# Side chains at the interface of a binder and an AAA family ATPase

The target is an AAA family ATPase from Bacillota, possibly a single domain of the full protein.

Target sequence: AKGGVLFVDEAYSITENEHSDSYGRECLTELTKALEDYRNDLVVIVAGYTEPMKIFFESNPGLKSRFNTFIEFPDYTAFELMEILYNMCLKNDYMLTPTAKEKLQDILRAKVAYKNDEFANGRLVRNIYDDIIMNQARRLINVDNPTKGELMQILDEDVSY

The starting binder has 89 residues: MSRLKYGNVEMIDFDLDIDKDDEDADNTLEIFVLLDGELVEAIFNLDLREDGFAEIIDVEDEDEFPEEVQEFIEFLTNPEGKRIVFLIN

Computed backbone of the complex, before any changes:
Amino acid sequence: AKGGVLFVDEAYSITENEHSDSYGRECLTELTKALEDYRNDLVVIVAGYTEPMKIFFESNPGLKSRFNTFIEFPDYTAFELMEILYNMCLKNDYMLTPTAKEKLQDILRAKVAYKNDEFANGRLVRNIYDDIIMNQARRLINVDNPTKGELMQILDEDVSY
Amino acid sequence: MSRLKYGNVEMIDFDLDIDKDDEDADNTLEIFVLLDGELVEAIFNLDLREDGFAEIIDVEDEDEFPEEVQEFIEFLTNPEGKRIVFLIN
Repeated sequence: AKGGVLFVDEAYSITENEHSDSYGRECLTELTKALEDYRNDLVVIVAGYTEPMKIFFESNPGLKSRFNTFIEFPDYTAFELMEILYNMCLKNDYMLTPTAKEKLQDILRAKVAYKNDEFANGRLVRNIYDDIIMNQARRLINVDNPTKGELMQILDEDVSY
Repeated sequence: MSRLKYGNVEMIDFDLDIDKDDEDADNTLEIFVLLDGELVEAIFNLDLREDGFAEIIDVEDEDEFPEEVQEFIEFLTNPEGKRIVFLIN
């Protein structure tokens, strides 16, 4: 049987409009009931930005005590993103040239430095990797019987994201 | 650091796409996990309830994932008193 999972996005948004109506209070009551009544029948996950979530729990202390696991998803540094991408390359038998590696580091530093609220570590990593591999494949179209080395190598021109 | 791990699987990010104002919108939770350095993406389809909470309906292409990722999904969705807070910056 599939486990029930209740996901609550930005739980603090329920109470941010305390003057709006009783709907927000009913939702908070339902969350409290779910945590009590379905302790062993339902996974409850709440998600939200760290600071508003802390304020929410401070305003609802009985609620905080009902959660047993707090997982942080900080934005990754450019170094951490580089490590993930480098390992993806190694696991798939790709070798970044020194110039390709340096270019990728510069791109990642820029993306981290100028990120917006829609920044997503996982999506960024996936998009950059797929773009690099696609560019490399396109470059190899004109190479007859490429060598193992040519198939493995990622050049700086492949890193254009 | 304070990332969610199970066996060789580490969850590194998630992306939530919920539109409370559009009844025809597909609501999803996407998770991004690393399995021995390989990035794997799983998409959970959500049912948006009248109280505004989202309930996981299914996981797209679950049987096609490596066994370790399937086990992580089972861990995440198995009710054993799990009460989890995801904190993002």

The site includes target strands V5–D9, V43–Y49 and T69–F73, with nearby helices and loops. The binder's sixth strand, residues 83–88, hydrogen-bonds through its backbone to the latter two. All structures and outcomes here are predictions, and none comes from an experiment.

Each step makes substitutions in the binder and is compared with the current lead, initially the starting design.

## The binder's helix, strand 6 and outlying acids

Problem 1. Is L76T predicted to hurt or help binding?

Solution. It hurts, and is dropped. L76, in the binder's helix, only grazes target V5, V43 and I45, yet the threonine variant has no reliably modelled pose. Such light contacts do not explain the result, though leucine may support the binder's own fold better than a small, β-branched residue.

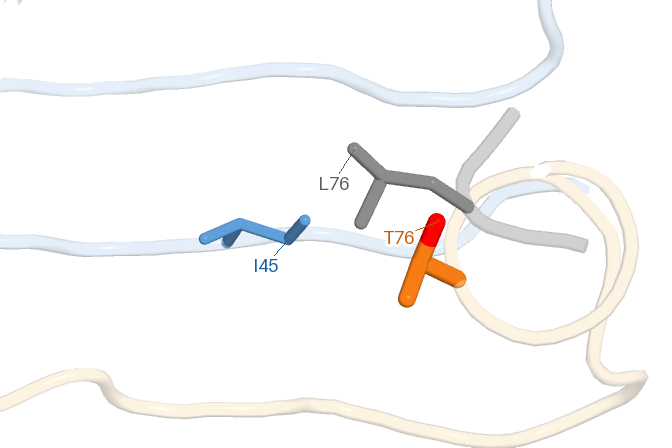
L76T near target I45, with the old side chain gray, the new one orange and the target's residues blue. These views use one predicted model apiece and draw its polar contacts as dashes; only those that persist from model to model count as bonds in the text.

Problem 2. Is the I84Y, L87M variant predicted to bind more tightly or more loosely than the current lead?

Solution. More tightly, and it becomes the lead. Both strand 6 positions keep their backbone hydrogen bonds. Tyrosine adds target V43 to the isoleucine's contacts with I45 and T69, while methionine adds target F70 to T50, M53 and E72. Broader hydrophobic coverage plausibly helps, but neither substitution can take the credit alone.

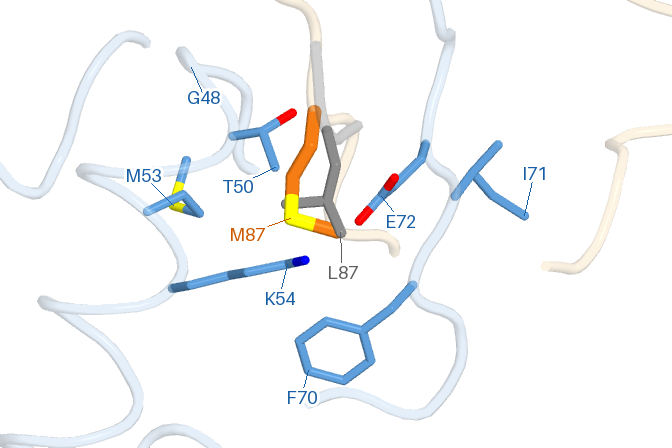
L87M among target T50, M53, F70 and E72.

Problem 3. Do D13A and M87N improve predicted binding?

Solution. No, they are a regression and are discarded. Alanine in strand 2 cannot make the aspartate's hydrogen bonds to the backbone of target N121 and G122. The shorter, polar asparagine loses target M53 and F70. Either loss could be responsible.

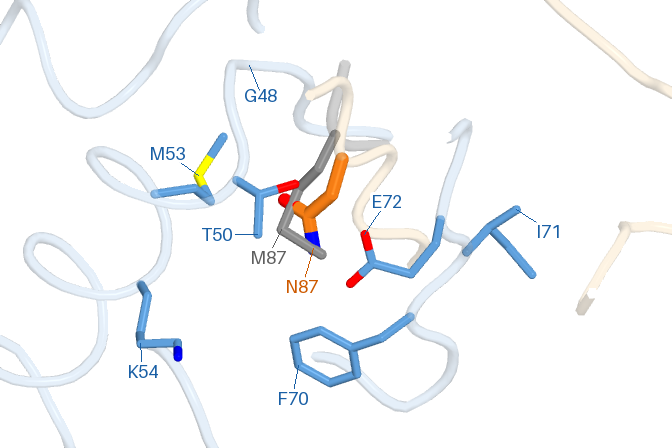
M87N beside target T50, M53, F70 and E72.

Problem 4. On predicted binding, what is the call on D15G with E80D: keep, cut or indifferent?

Solution. Indifferent; binding is about flat, so the lead stays. Glycine in strand 2 gives up a salt bridge to target R123, and shortening the loop glutamate removes a faint contact with target N40. The salt bridge seems dispensable, perhaps because water competes well for such charges.

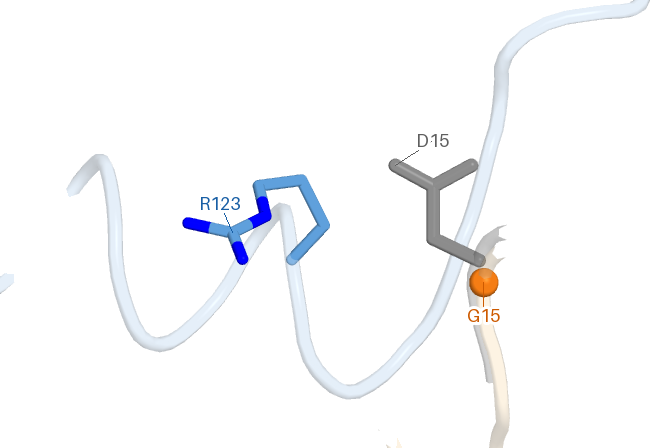
D15G next to target R123.

Problem 5. Would the F86I, N89R variant be preferred over the current lead?

Solution. No, the lead is predicted to bind far better. Binder F86 lies against target I45, A47, I71 and F73, whereas isoleucine here reaches only I45 and F73. At the binder's C-terminus, arginine exchanges a hydrogen bond with target T50 for one to the F119 backbone. Poorer filling of the hydrophobic patch is a plausible cause, but the arginine may contribute.

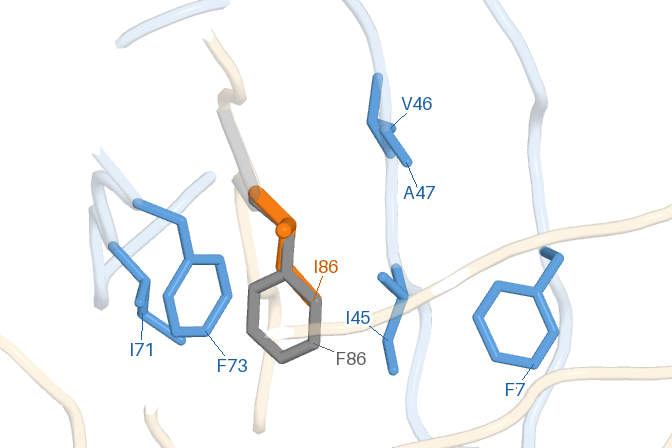
F86I against target I45, A47, I71 and F73.

Problem 6. What is I88K predicted to do to the interaction?

Solution. It tightens it, and joins the lead. At the end of strand 6, lysine keeps the backbone hydrogen bonds to target G48 and T50 but loses the isoleucine's packing on Y49 and F73. Elsewhere, binder G52 gains a backbone hydrogen bond with target V8. The local contacts do not account for the gain, though they suggest that position 88 need not be hydrophobic.

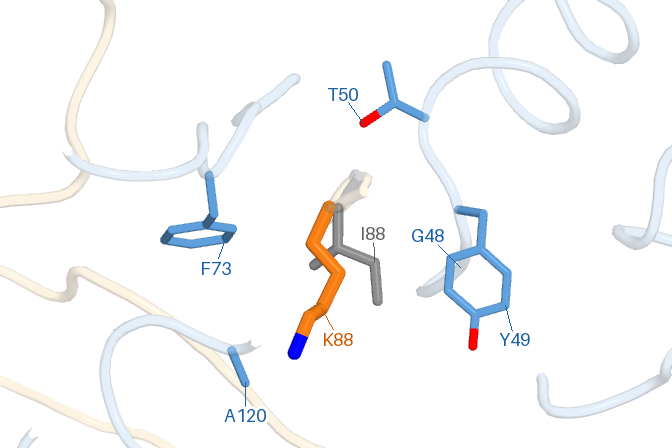
I88K near target G48, Y49, T50 and F73.

## Contacts across the binder's strands

Problem 7. Are F32A and F53M together expected to hurt or help binding?

Solution. Neither, and they are not adopted. Alanine in strand 3 gives up the ring's packing on target G122 and R123, although binder L39 picks up G122. Methionine in strand 5 keeps target L6 and L31, trading F7 and A34 for V8 and E30. A flexible hydrophobic chain appears able to stand in for that ring.

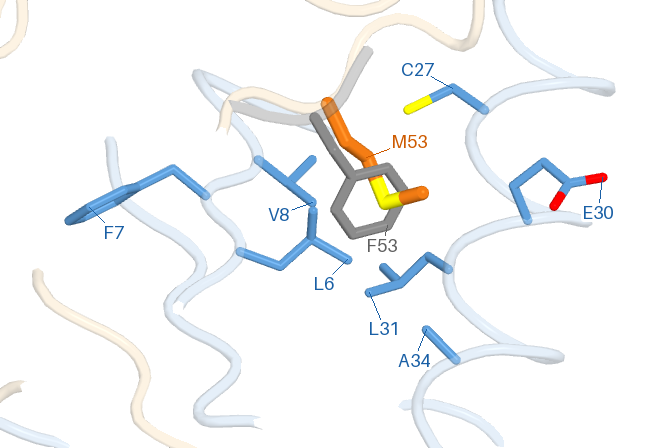
F53M among target L6, F7, V8, E30, L31 and A34.

Problem 8. Relative to the current lead, is the M11R variant a tighter or a looser binder in the prediction?

Solution. Much looser, so methionine stays. Arginine in strand 2 still packs on target F73 and adds hydrogen bonds involving target E72 and Y76, while binder E41 loses its packing and salt bridge with target R126. The new bonds may fail to repay the cost of placing a charge against a hydrophobic surface.

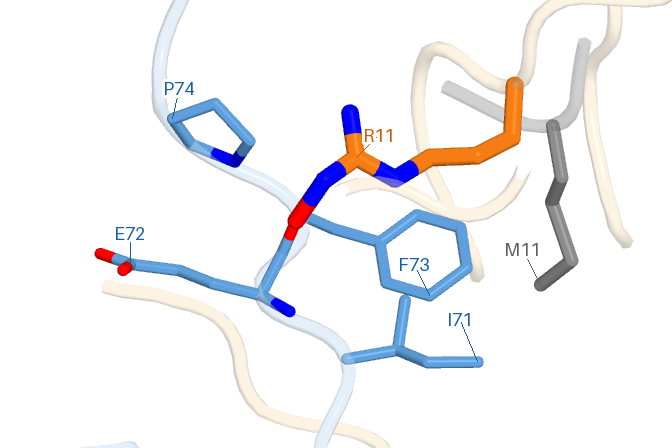
M11R beside target I71, E72, F73 and P74.

Problem 9. Does the G52L, V85D variant represent an improvement in predicted binding?

Solution. No, it is a regression and is set aside. Leucine in strand 5 packs on target V8 but lacks the glycine's backbone hydrogen bonds with V8 and D9. Binder V85 sits among target M53, F57, F67 and F70; aspartate loses M53 and F67, picks up V46, and remains against two aromatic rings. Burying that charge is probably costly, though the paired substitutions leave the cause open.

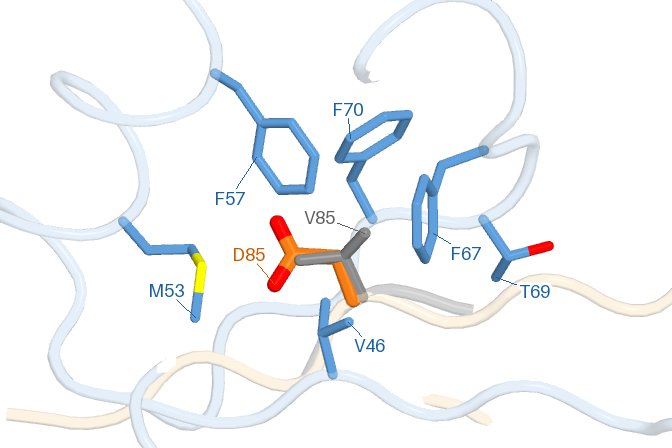
V85D among target V46, M53, F57, F67 and F70.

## Strand 6 and the surrounding loops

Problem 10. Should Y84D with F86Y be kept, cut or treated with indifference?

Solution. Cut; predicted binding worsens. Aspartate keeps the backbone pairing but loses all the tyrosine's packing on target V43, I45 and T69. The new tyrosine at 86 preserves the phenylalanine's contacts. This points toward position 84, although the added hydroxyl at 86 could also be unwelcome.

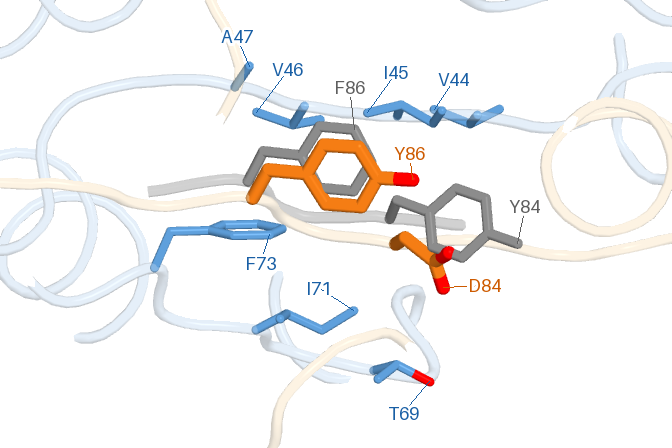
F86Y and Y84D against target I45, A47, T69, I71 and F73.

Problem 11. Would the G37T, F86I variant be preferred for engaging the target?

Solution. No, the current lead is predicted to bind better. Threonine in a binder loop adds packing on target N87, which glycine only brushes. This time isoleucine at 86 reaches all four of the ring's partners, so missing contacts there cannot explain the result. Both F86I variants fare worse, hinting that the ring's shape matters, but neither tests that substitution alone.

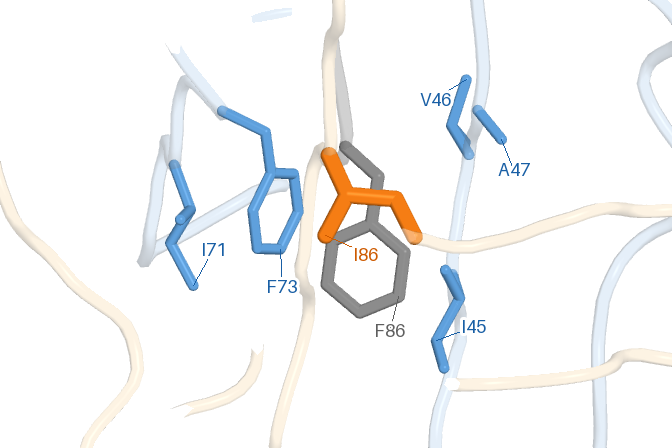
F86I beside target I45, A47, I71 and F73.

Problem 12. What do K20R and E55R do to the modelled interaction?

Solution. Nothing notable; it holds, and the lead is unchanged. Arginine in the loop at 20 loses the lysine's packing and hydrogen bond with target V8 and only skims D9. Position 55, in strand 5, hardly meets target V5 with either charge. Both positions appear peripheral.

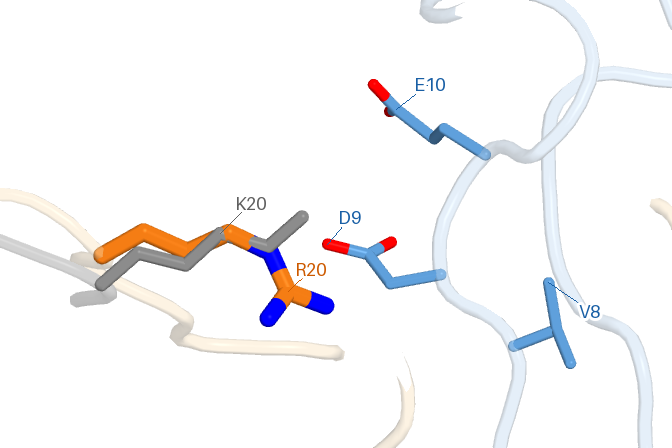
K20R near target V8, D9 and E10.

Problem 13. Is G37R predicted to hurt or help binding?

Solution. Neither, so glycine stays. Arginine reaches from the loop to form a salt bridge with target E83 and pack on N87, while binder R3 loses a hydrogen bond to target Y76. An added ion pair at the rim may gain little over hydration by water.

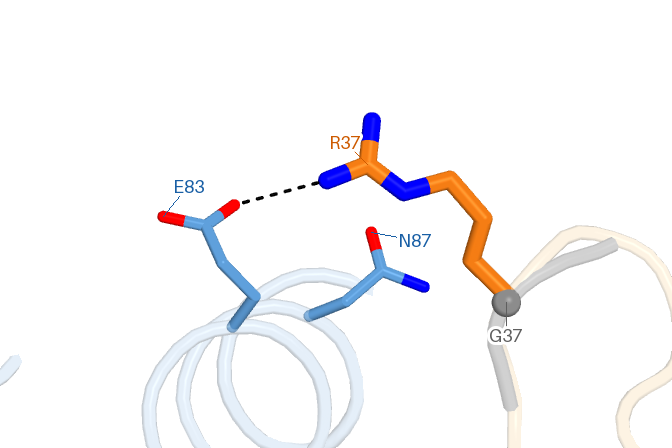
G37R with target E83 and N87.

Problem 14. Is the F86E variant expected to bind more tightly or more loosely than the current lead?

Solution. Far more loosely, and it is discarded. Glutamate preserves the backbone bonds to target V46 and G48 and still touches I45 and F73, but loses A47 and I71. This lone substitution shows that the side chain at 86 matters, probably because a carboxylate covers the hydrophobic patch poorly and must shed water to sit there.

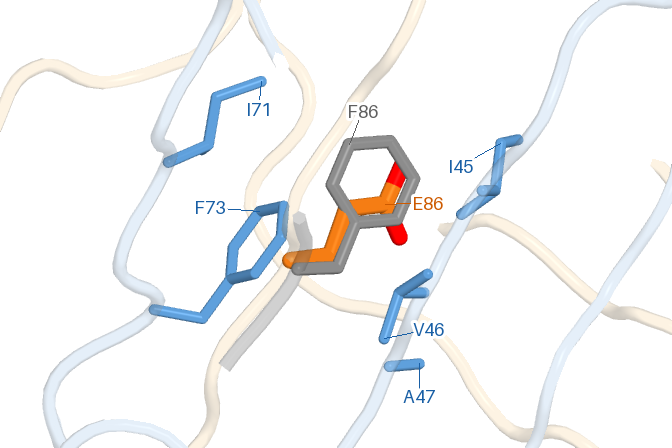
F86E facing target I45, A47, I71 and F73.

Problem 15. Does M87A improve predicted binding?

Solution. No; binding is neither better nor worse, and methionine remains. Alanine loses target M53, F70 and E72 but keeps T50 and the backbone bonds to I71 and F73. The long side chain thus seems optional. That favors I84Y as the source of the gain in step 2, and D13A or the polarity of asparagine as the trouble in step 3.

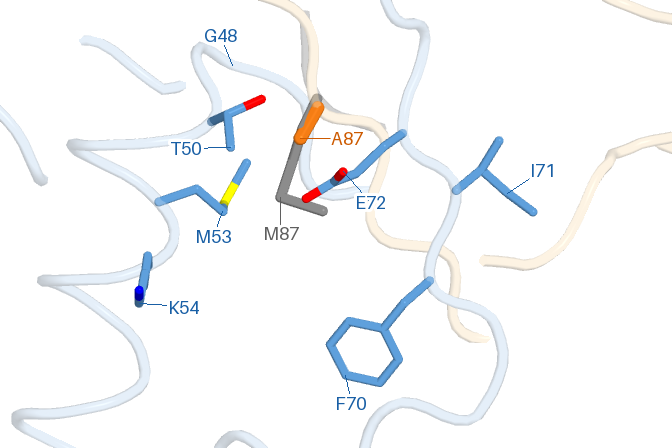
M87A beside target T50, M53, F70 and E72.

## The surfaces facing target F7 and N68

Problem 16. What is the call on L29F with A54F: keep, cut or indifferent?

Solution. Keep; predicted binding improves, making this the lead. In strand 3, a leucine that scarcely meets target L6 becomes a ring packed on F7. In strand 5, the new phenylalanine packs on target F7 and D9 where alanine touched V8, and its backbone partner shifts from L6 to F7. Binder L16 also reaches target F7. Enclosing that aromatic ring plausibly drives the gain, with credit belonging to the pair.

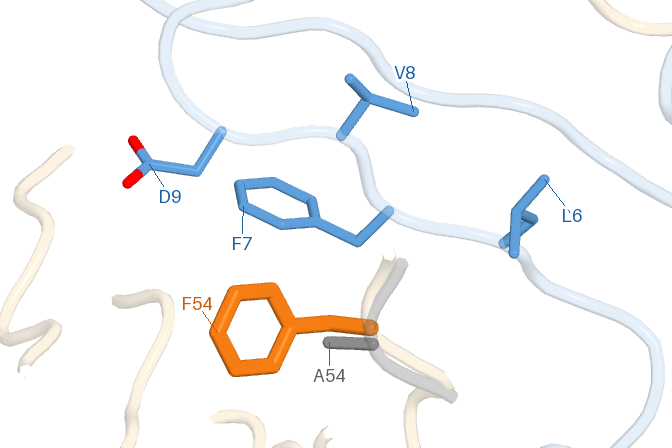
A54F beside target L6, F7, V8 and D9.

Problem 17. Would the G81N variant be preferred over the current lead?

Solution. No; neither is predicted to bind better, so the lead stands. In the loop before strand 6, both residues make the same backbone hydrogen bond to target N68. Contacts around target F7 shift, but the asparagine side chain adds none of its own.

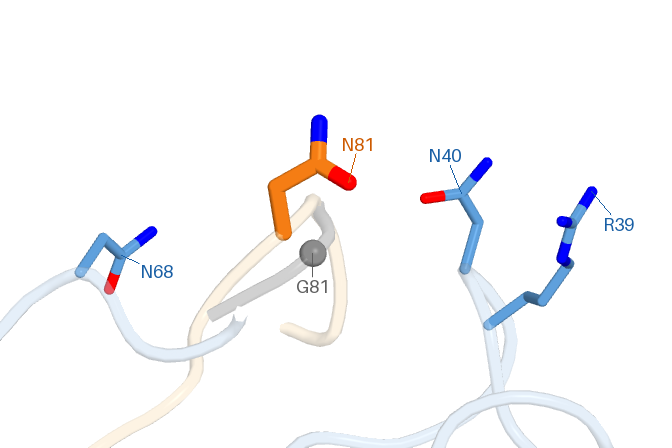
G81N near target R39, N40 and N68.

## What this target wants from a binder

The best design comes from step 16 and carries L29F, A54F, I84Y, L87M and I88K. It is predicted to bind far better than the starting design, with a confidently modelled interface.

Final sequence: MSRLKYGNVEMIDFDLDIDKDDEDADNTFEIFVLLDGELVEAIFNLDLREDGFFEIIDVEDEDEFPEEVQEFIEFLTNPEGKRYVFMKN

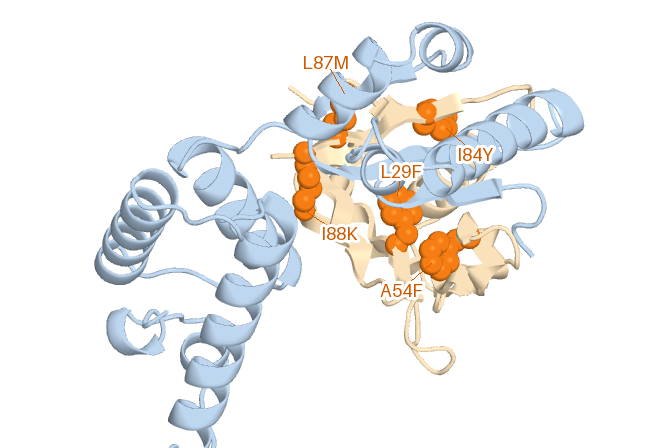
The final complex, with the target pale blue, the binder pale orange and the side chains that differ from the start as orange spheres.

The predictions favor a binder whose strand 6 pairs with the target backbone on both sides and presents hydrophobic side chains at 84–86. The clearest preference is phenylalanine at 86, against target I45, A47, I71 and F73. Tyrosine at 84 and valine at 85 suit their nonpolar surroundings, though the evidence comes from paired substitutions. Position 87 accepts methionine or alanine, and 88 does better with lysine than isoleucine.

Beyond that strand, the predictions favor phenylalanines at binder 29 and 54 around target F7, methionine at 11 against target F73, and leucine at 76. Binder D13, which bonds to the target backbone at N121 and G122, is tentatively worth retaining.

They disfavor charge on the hydrophobic core of the interface: every variant with an acid at 84, 85 or 86, or arginine at 11, fares worse. Salt bridges at the rim, whether removed at binder 15 or added at 37, make little predicted difference.